The binder covers a mostly helical surface of 2-C-methyl-D-erythritol 2,4-cyclodiphosphate synthase from Spiroplasma, where aromatic and aliphatic side chains lie among charged and polar ones and adjoining loops complete the site. All structures and binding outcomes here are computed, and none has been measured.

Target sequence: MQYRVGFSKDTHNLIDGHNIKLGGIEIPSNKSVEAYSDGDILYHSLAEALFGSLGLEDLGQNYNSKNMTEGFDSFIIIFDALNHLNKKNYKISNVDILIELDSPKLGQYKNEIKQKLAKELTISLDQISVKATTTEGNFENIITCYCNLIIYKSEEK

Starting binder sequence: MITLEDILSIEGADFIEREIENDEGEPMTEYLAHVETEDYSVYIVAVYINGKLKILNIYIEER

Backbone model:
């Protein structure tokens, strides 16, 4: 059985706003992610890890101001990545996601994020982990998302 | 019937157009599109090969 690893780290500034979007889930906050897209750093890091596992280019080559409107829905990048996996007959083995930020607290949202991602990726809940940690106050206006994943070659027809 | 012209004419749609080849080396154009409506978010991947549009996948989510 052939396995491939994907990994990514994506860091953005937090600026004044009224929500943070993570995995398509809107979380109330007095801050928002500074980005050209809709700021969904979870989708961005997940897509980067998926593209990386296939040996494809990083997101900047395909998703930039030349071909996308400001505020564009980041799920289009996930959809693109999943279509590449399907074309090459790869499936997701597991996904491990760590979100680093001081505020807001993510505890009450992690299960909803996990369930939405599992549906979108067509995996079971035991194949995905969504974790959160703080910067211990050292980087109050920064959010970082790490994604690590394994894909495997499907022999199913 | 939804055509490529229908997708490309939607105001505010995001799309990517890429030139690719299939496994037999045939050139084709790949389109990824995202369209927001009042009630739905729609994502489409399609290929244009030999003068015809073929929709490969559609994902639809309620807003």
């Amino acid at each position: 059985m052939q396995y491939r690893v994907g990994f990514s780290k994506d860091t953005h500034n937090l600026i004044d706003g009224h929500n943070i979007k993570l995995g398509g889930i809107e979380i109330p906050s007095n801050k928002s992610v500074e980005a050209y897209s809709d700021g969904d750093i979870l989708y961005h890091s997940l897509a980067e890890a998926l593209f990386g596992s296939l040996g494809l280019e990083d997101l900047g080559q395909n998703y930039n101001s030349k071909n996308m409107t400001e505020g564009f829905d980041s799920f289009i990048i996930i959809f693109d990545a999943l279509n590449h996996l399907n074309k090459k007959n790869y499936k997701i083995s597991n996904v491990d996601i760590l979100i680093e930020l001081d505020s807001p607290k993510l505890g009450q949202y992690k299960n909803e994020i996990k369930q939405k991602l599992a549906k979108e990726l067509t995996i079971s809940l035991d194949q995905i982990s969504v974790k959160a940690t703080t910067t211990e106050g050292n980087f109050e206006n920064i959010i970082t998302c790490y994604c690590n994943l394994i894909i495997y070659k499907s022999e199913e027809k | 019937m939804i055509t490529l012209e229908d997708i490309l004419s939607i105001e505010g749609a995001d799309f990517i157009e890429r030139e690719i080849e299939n496994d037999e080396g045939e050139p084709m154009t790949e389109y990824l599109a995202h369209v927001e409506t009042e009630d739905y978010s729609v994502y489409i991947v399609a290929v244009y090969i030999n003068g015809k549009l073929k929709i490969l996948n559609i994902y639809i989510e309620e807003r």

The starting minibinder has 63 residues and cannot be placed reliably on the target. Each design is made from, and compared with, the best one so far, called the baseline.

In a word, the prediction for Arg18→His on binder strand 1 with Leu32→Gln on strand 2 is worse. The swaps replace a long cation with a mostly neutral ring and a hydrophobic side chain with an amide. Neither version has a dependable pose, so contacts cannot explain the decline, and the baseline stands.

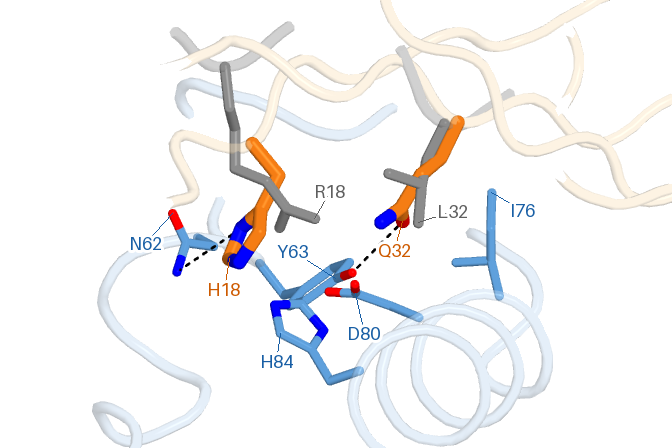
Arg18→His and Leu32→Gln with target Asn62, Tyr63, Ile76, Asp80 and His84, showing old side chains in gray, new ones in orange and target residues in blue. Only one of the repeated predictions is pictured each time, with dashes for its possible hydrogen bonds; the text follows the consensus of the predictions, so the two can differ.

The call for Glu30→Ala with Leu32→Pro, both on strand 2, is that predicted binding is down. The binder still lacks a settled position. Proline has no backbone amide hydrogen and may disturb strand pairing, although its effect cannot be separated from the loss of the acid. Both swaps are dropped.

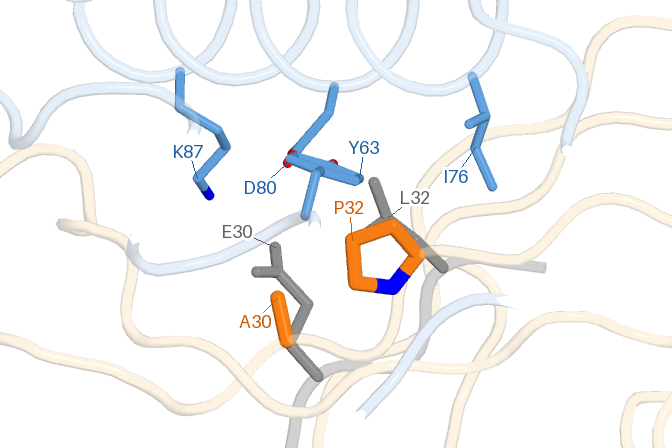
Glu30→Ala and Leu32→Pro, shown with target Tyr63, Ile76, Asp80 and Lys87.

With His34→Asn on strand 2 and Tyr59→Leu on strand 4 introduced, the binder's predicted affinity holds about steady. Two rings give way to smaller side chains without a defined interface emerging, and the baseline is unchanged.

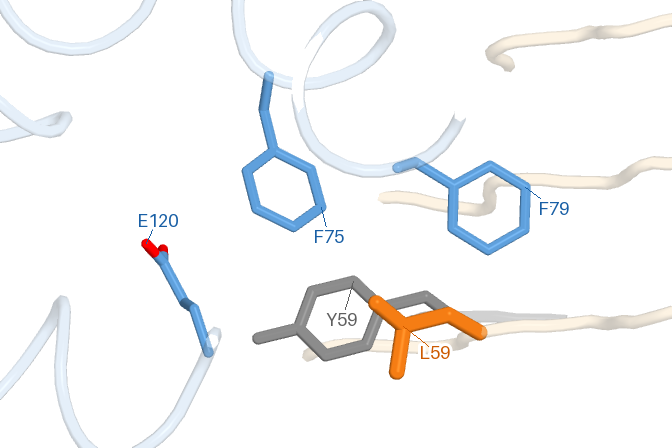
Binder Tyr59→Leu, shown with target Phe75, Phe79 and Glu120.

For modelled binding, Glu30→Asp on strand 2 with Val45→Ile on strand 3 is roughly neutral. Both swaps are conservative, shortening an acid and enlarging a branched hydrophobic residue by one carbon each. The pose remains uncertain, and neither is kept.

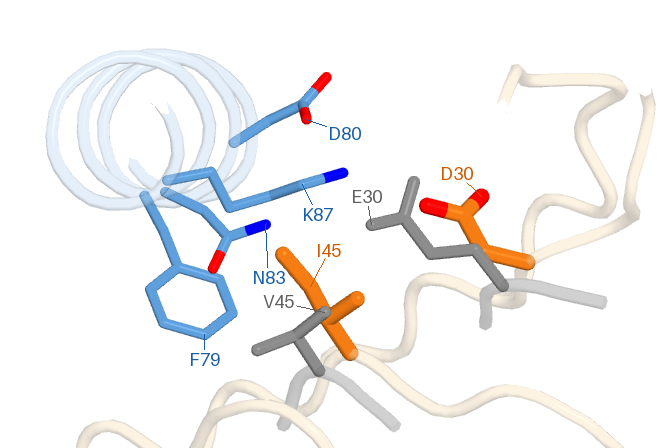
Glu30→Asp and Val45→Ile, with target Phe79, Asp80, Asn83 and Lys87.

The prediction places binder Asp14→Arg on strand 1 with Tyr43→Phe on strand 3 about level with the baseline. Reversing a charge and removing a hydroxyl leave the binder without a credible placement, so the starting sequence stays.

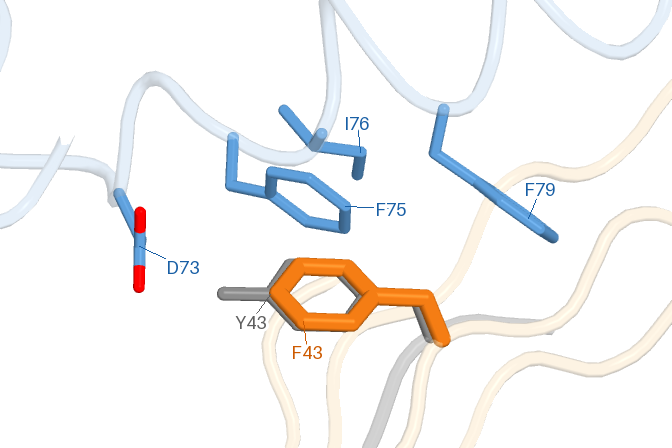
Binder Tyr43→Phe, with target Asp73, Phe75, Ile76 and Phe79.

Summed up in a word, binder Ile16→Lys on strand 1 with Tyr59→Trp on strand 4 is predicted to be worse. One swap puts a charge at a hydrophobic position and the other enlarges a ring. No trustworthy contacts exist to show which matters, and both are discarded.

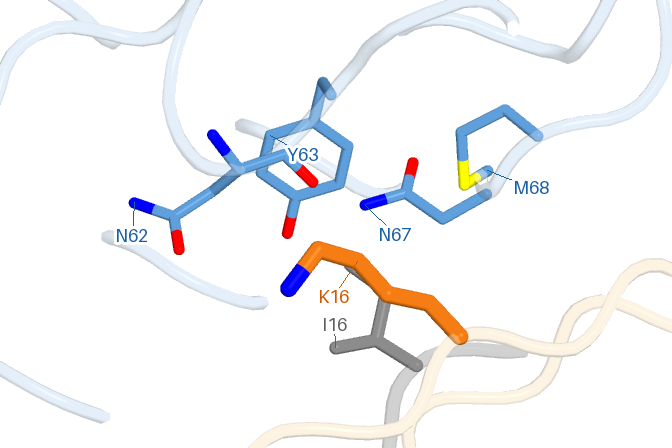
Ile16→Lys, with target Asn62, Tyr63, Asn67 and Met68.

For Glu36→Lys on strand 2 with Glu61→Arg on strand 4, the call is that predicted binding is sharply up. The binder now takes a well-defined pose. Its Arg61 forms salt bridges with target Asp73 and Glu120, hydrogen-bonds to target Tyr43 and lies against target Phe75, although the target's like-charged Lys116 is close.

A cation plausibly suits these two acids better than glutamate does. Binder Lys36 makes no consistent contact, but it also reduces the binder's net negative charge, so the gain belongs to the pair. This design becomes the baseline.

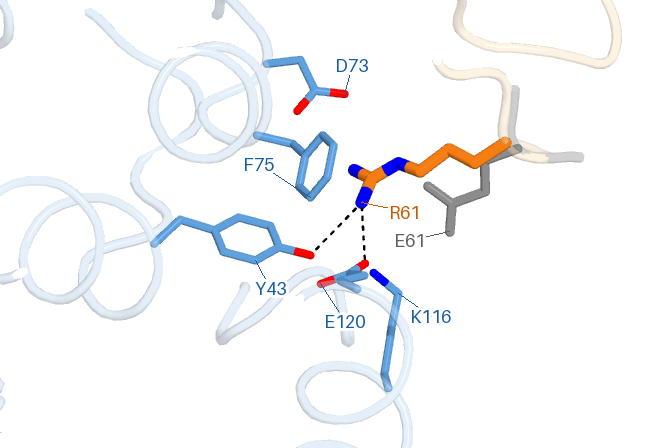
Glu61→Arg, with target Tyr43, Asp73, Phe75, Lys116 and Glu120.

With Glu30→Leu on strand 2 and Ser41→Asn on strand 3 introduced, computed affinity falls steeply. In the baseline, binder Glu30 hydrogen-bonds to target His84 and pairs with target Lys87, while Ser41 only grazes target Asp73. Leucine can make neither polar interaction, which may explain why the pose is no longer reliable. The swaps are not kept.

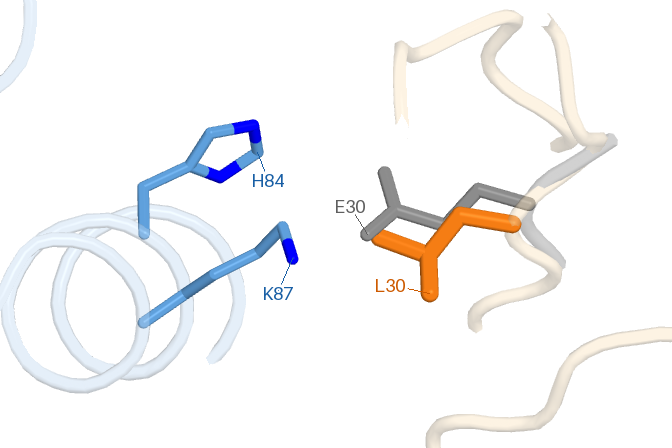
Glu30→Leu, with target His84 and Lys87.

For predicted binding, Arg18→Lys on strand 1 with Ala33→Arg on strand 2 is strongly detrimental. Binder Arg18 normally touches target Leu59, hydrogen-bonds to target Asn62 and His84, and forms a salt bridge with target Asp80. Lysine keeps the charge but lacks the branched guanidinium that can serve several partners. Arginine at position 33 also adds bulk where alanine just reaches target Ile76. Either could account for the loss of a defined pose, and the baseline stands.

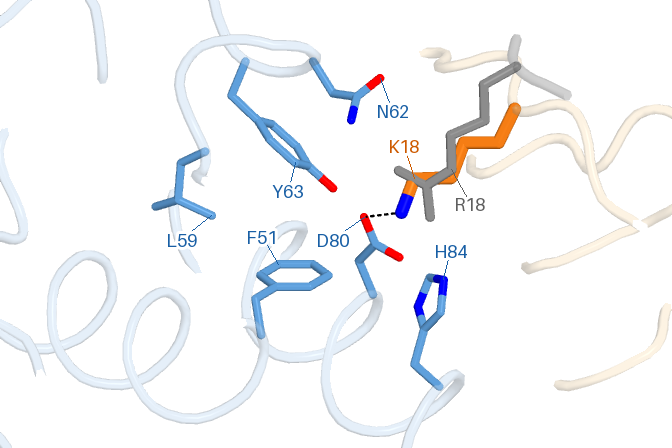
Arg18→Lys, with target Leu59, Asn62, Asp80 and His84.

The prediction puts Ile20→Val on strand 1 with Ile44→Lys on strand 3 far below the baseline. Binder Ile20 only brushes target His84 and Lys87, as Ile44 does target Phe79, so these contacts do little to explain why the placement becomes uncertain. Lysine may instead disturb the binder's own hydrophobic packing. Both swaps are dropped.

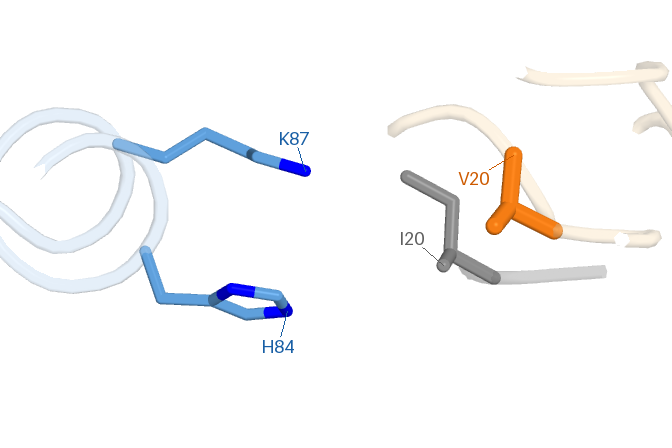
Ile20→Val, with target His84 and Lys87.

In brief, the predicted result of Asp14→Arg with Phe15→Leu, both on strand 1, is much worse. Binder Asp14 sits against target Met68 and Thr69, hydrogen-bonding to the threonine's side chain and backbone, whereas Phe15 has marginal contact with target Asn67. The variant has no dependable pose and is discarded. Arginine may fit this loop poorly, a cost that could have been hidden when the same swap was made without a defined interface.

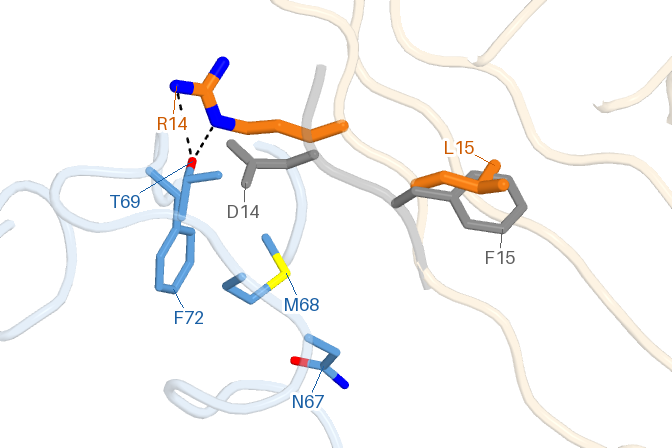
Asp14→Arg and Phe15→Leu, with target Asn67, Met68, Thr69 and Phe72.

The call for binder His34→Lys on strand 2 with Tyr59→Ile on strand 4 is that modelled binding is far down. In the baseline, His34 rests on target Asp73 and Ile76, and Tyr59 on target Phe75 and Phe79. The replacements probably cover this patch less well than the flat rings do. No clear pose survives, and the baseline is retained.

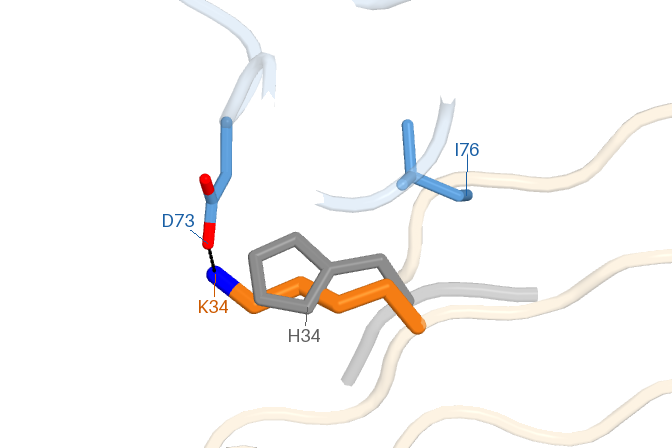
His34→Lys, with target Asp73 and Ile76.

With Asp14→Lys on strand 1 and Arg61→Phe on strand 4 introduced, expected affinity drops heavily. Phenylalanine cannot replace the salt bridges to target Asp73 and Glu120, and lysine is unlikely to reproduce aspartate's hydrogen bonds to target Thr69. With two polar anchors changed together, the loss of a reliable pose cannot be assigned to either. Neither swap is kept.

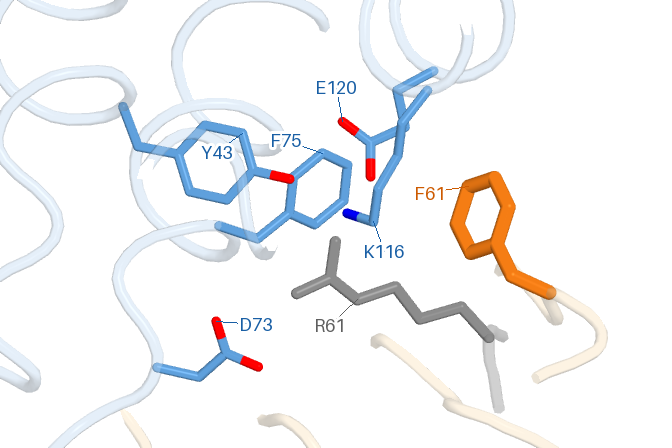
Arg61→Phe, with target Tyr43, Asp73, Phe75, Lys116 and Glu120.

For predicted binding, binder Tyr43→Phe with Val45→Phe, both on strand 3, is beneficial. Phe43 gives up tyrosine's hydrogen bond and packing with target Asp73 but stays against target Phe75, Ile76 and Phe79. Where Val45 meets only target Phe79, Phe45 also reaches target Asn83 and Lys87.

Elsewhere, binder Leu32 and His34 lose contact with target Phe79 and Ile76, respectively, and Arg61 loses its hydrogen bond to target Tyr43. Broader aromatic coverage may outweigh these losses, although neither swap is tested alone. Both enter the baseline.

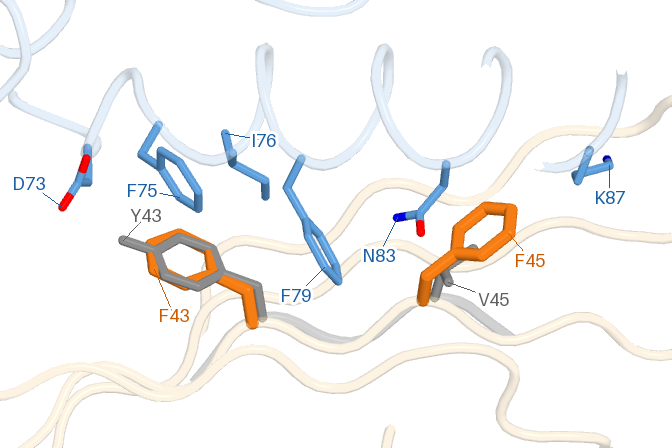
Binder Tyr43→Phe and Val45→Phe, with target Asp73, Phe75, Ile76, Phe79, Asn83 and Lys87.

The prediction ranks Ile16→Arg on strand 1 with Phe45→Gly on strand 3 far below the baseline. Arg16 loses contact with target Asn67 but gains hydrogen bonds to target Asn62 and Tyr63 and a salt bridge with target Asp80. Meanwhile, binder Arg18 loses target Leu59 and Asn62, and Glu30 loses its hydrogen bond to target His84.

Gly45 scarcely reaches target Phe79, although binder Leu32 regains that contact. The missing ring, a more flexible strand and competition between neighboring arginines could all contribute. The design is set aside.

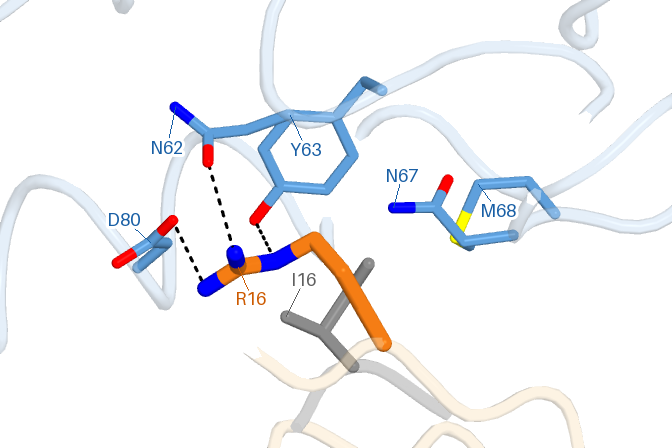
Ile16→Arg, with target Asn62, Tyr63, Asn67, Met68 and Asp80.

In a word, the prediction for binder Phe43→Tyr on strand 3 with Arg61→Glu on strand 4 is worse. Tyrosine keeps the packing against target Phe75, Ile76 and Phe79. Glu61 gains a salt bridge with target Lys116, but gives up those with target Asp73 and Glu120, leaves target Phe75 and places a like charge near Glu120. The charge reversal seems the likelier cause, though it is not isolated. The baseline stands.

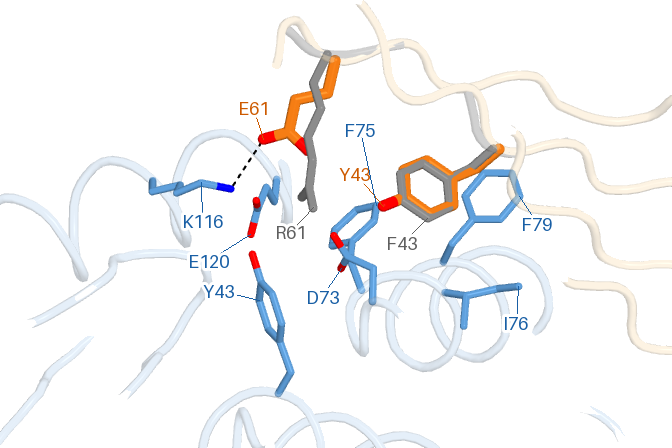
Binder Phe43→Tyr and Arg61→Glu, with target Asp73, Phe75, Ile76, Phe79, Lys116 and Glu120.

The call for Gly12→Leu on strand 1 with Met28→Glu on strand 2 is that predicted binding is up. Met28 only skims target Lys87, whereas Glu28 forms a salt bridge with it. Binder Leu32 gains contact with target Ile76, while Ile16 loses target Asn62 and Asn67. The new charge pair is a plausible reason for the gain, but Leu12, which has no persistent target contact, may help indirectly. Both swaps are kept.

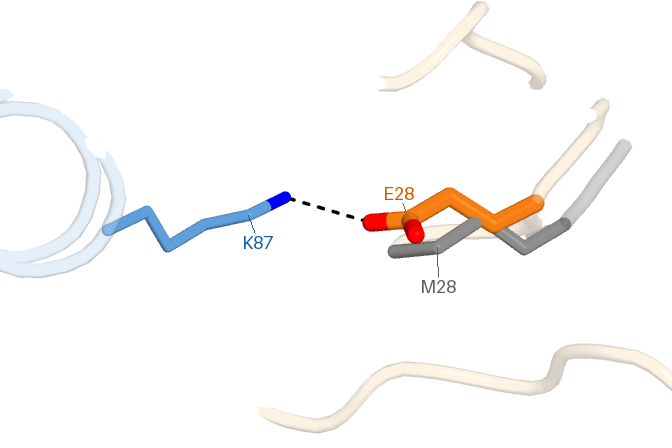
Met28→Glu, with target Lys87.

This last design is the best overall, with a confidently modelled interface and far better predicted binding than the start. It carries Gly12→Leu, Met28→Glu, Glu36→Lys, Tyr43→Phe, Val45→Phe and Glu61→Arg.

Final binder sequence: MITLEDILSIELADFIEREIENDEGEPETEYLAHVKTEDYSVFIFAVYINGKLKILNIYIRER

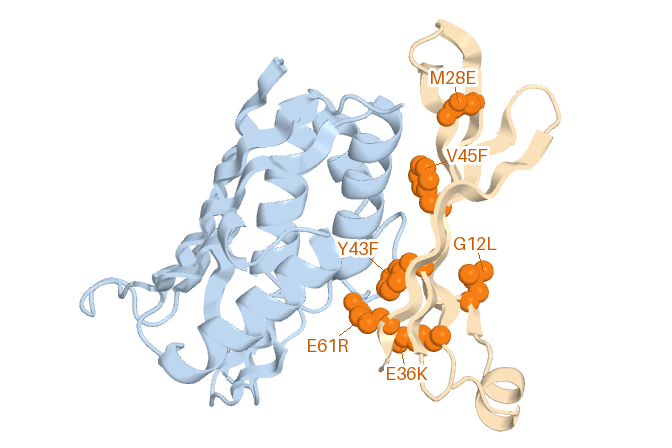
The final complex, with the target in pale blue, the binder in pale orange and side chains that differ from the start as orange spheres.

The predictions favor a binder sheet that lays hydrophobic side chains over target Phe75, Ile76 and Phe79. Binder Phe43, Phe45 and Tyr59 supply aromatic cover, supported by Leu32, His34 and Asn57, which also hydrogen-bonds to target Asn83. To one side, binder Ile16 covers target Tyr63 and Met68.

Around this center, the predictions favor matched polar groups: arginine at binder position 61 for target Asp73, arginine at 18 for target Asp80 and His84, acids at 28 and 30 for target Lys87, an acid at 23 for target Lys88, and aspartate at 14 for target Thr69.

Because the swaps come in pairs, the warnings are provisional. Once the interface is defined, designs fare worse when they include a cation at binder position 14, 33 or 44, lysine at 18, leucine at 30, phenylalanine or glutamate at 61, or loss of the rings at 34, 45 and 59. Both designs with a cation at 16 also decline, one despite new hydrogen bonds and a salt bridge, so an added contact is best judged together with the contacts lost around it.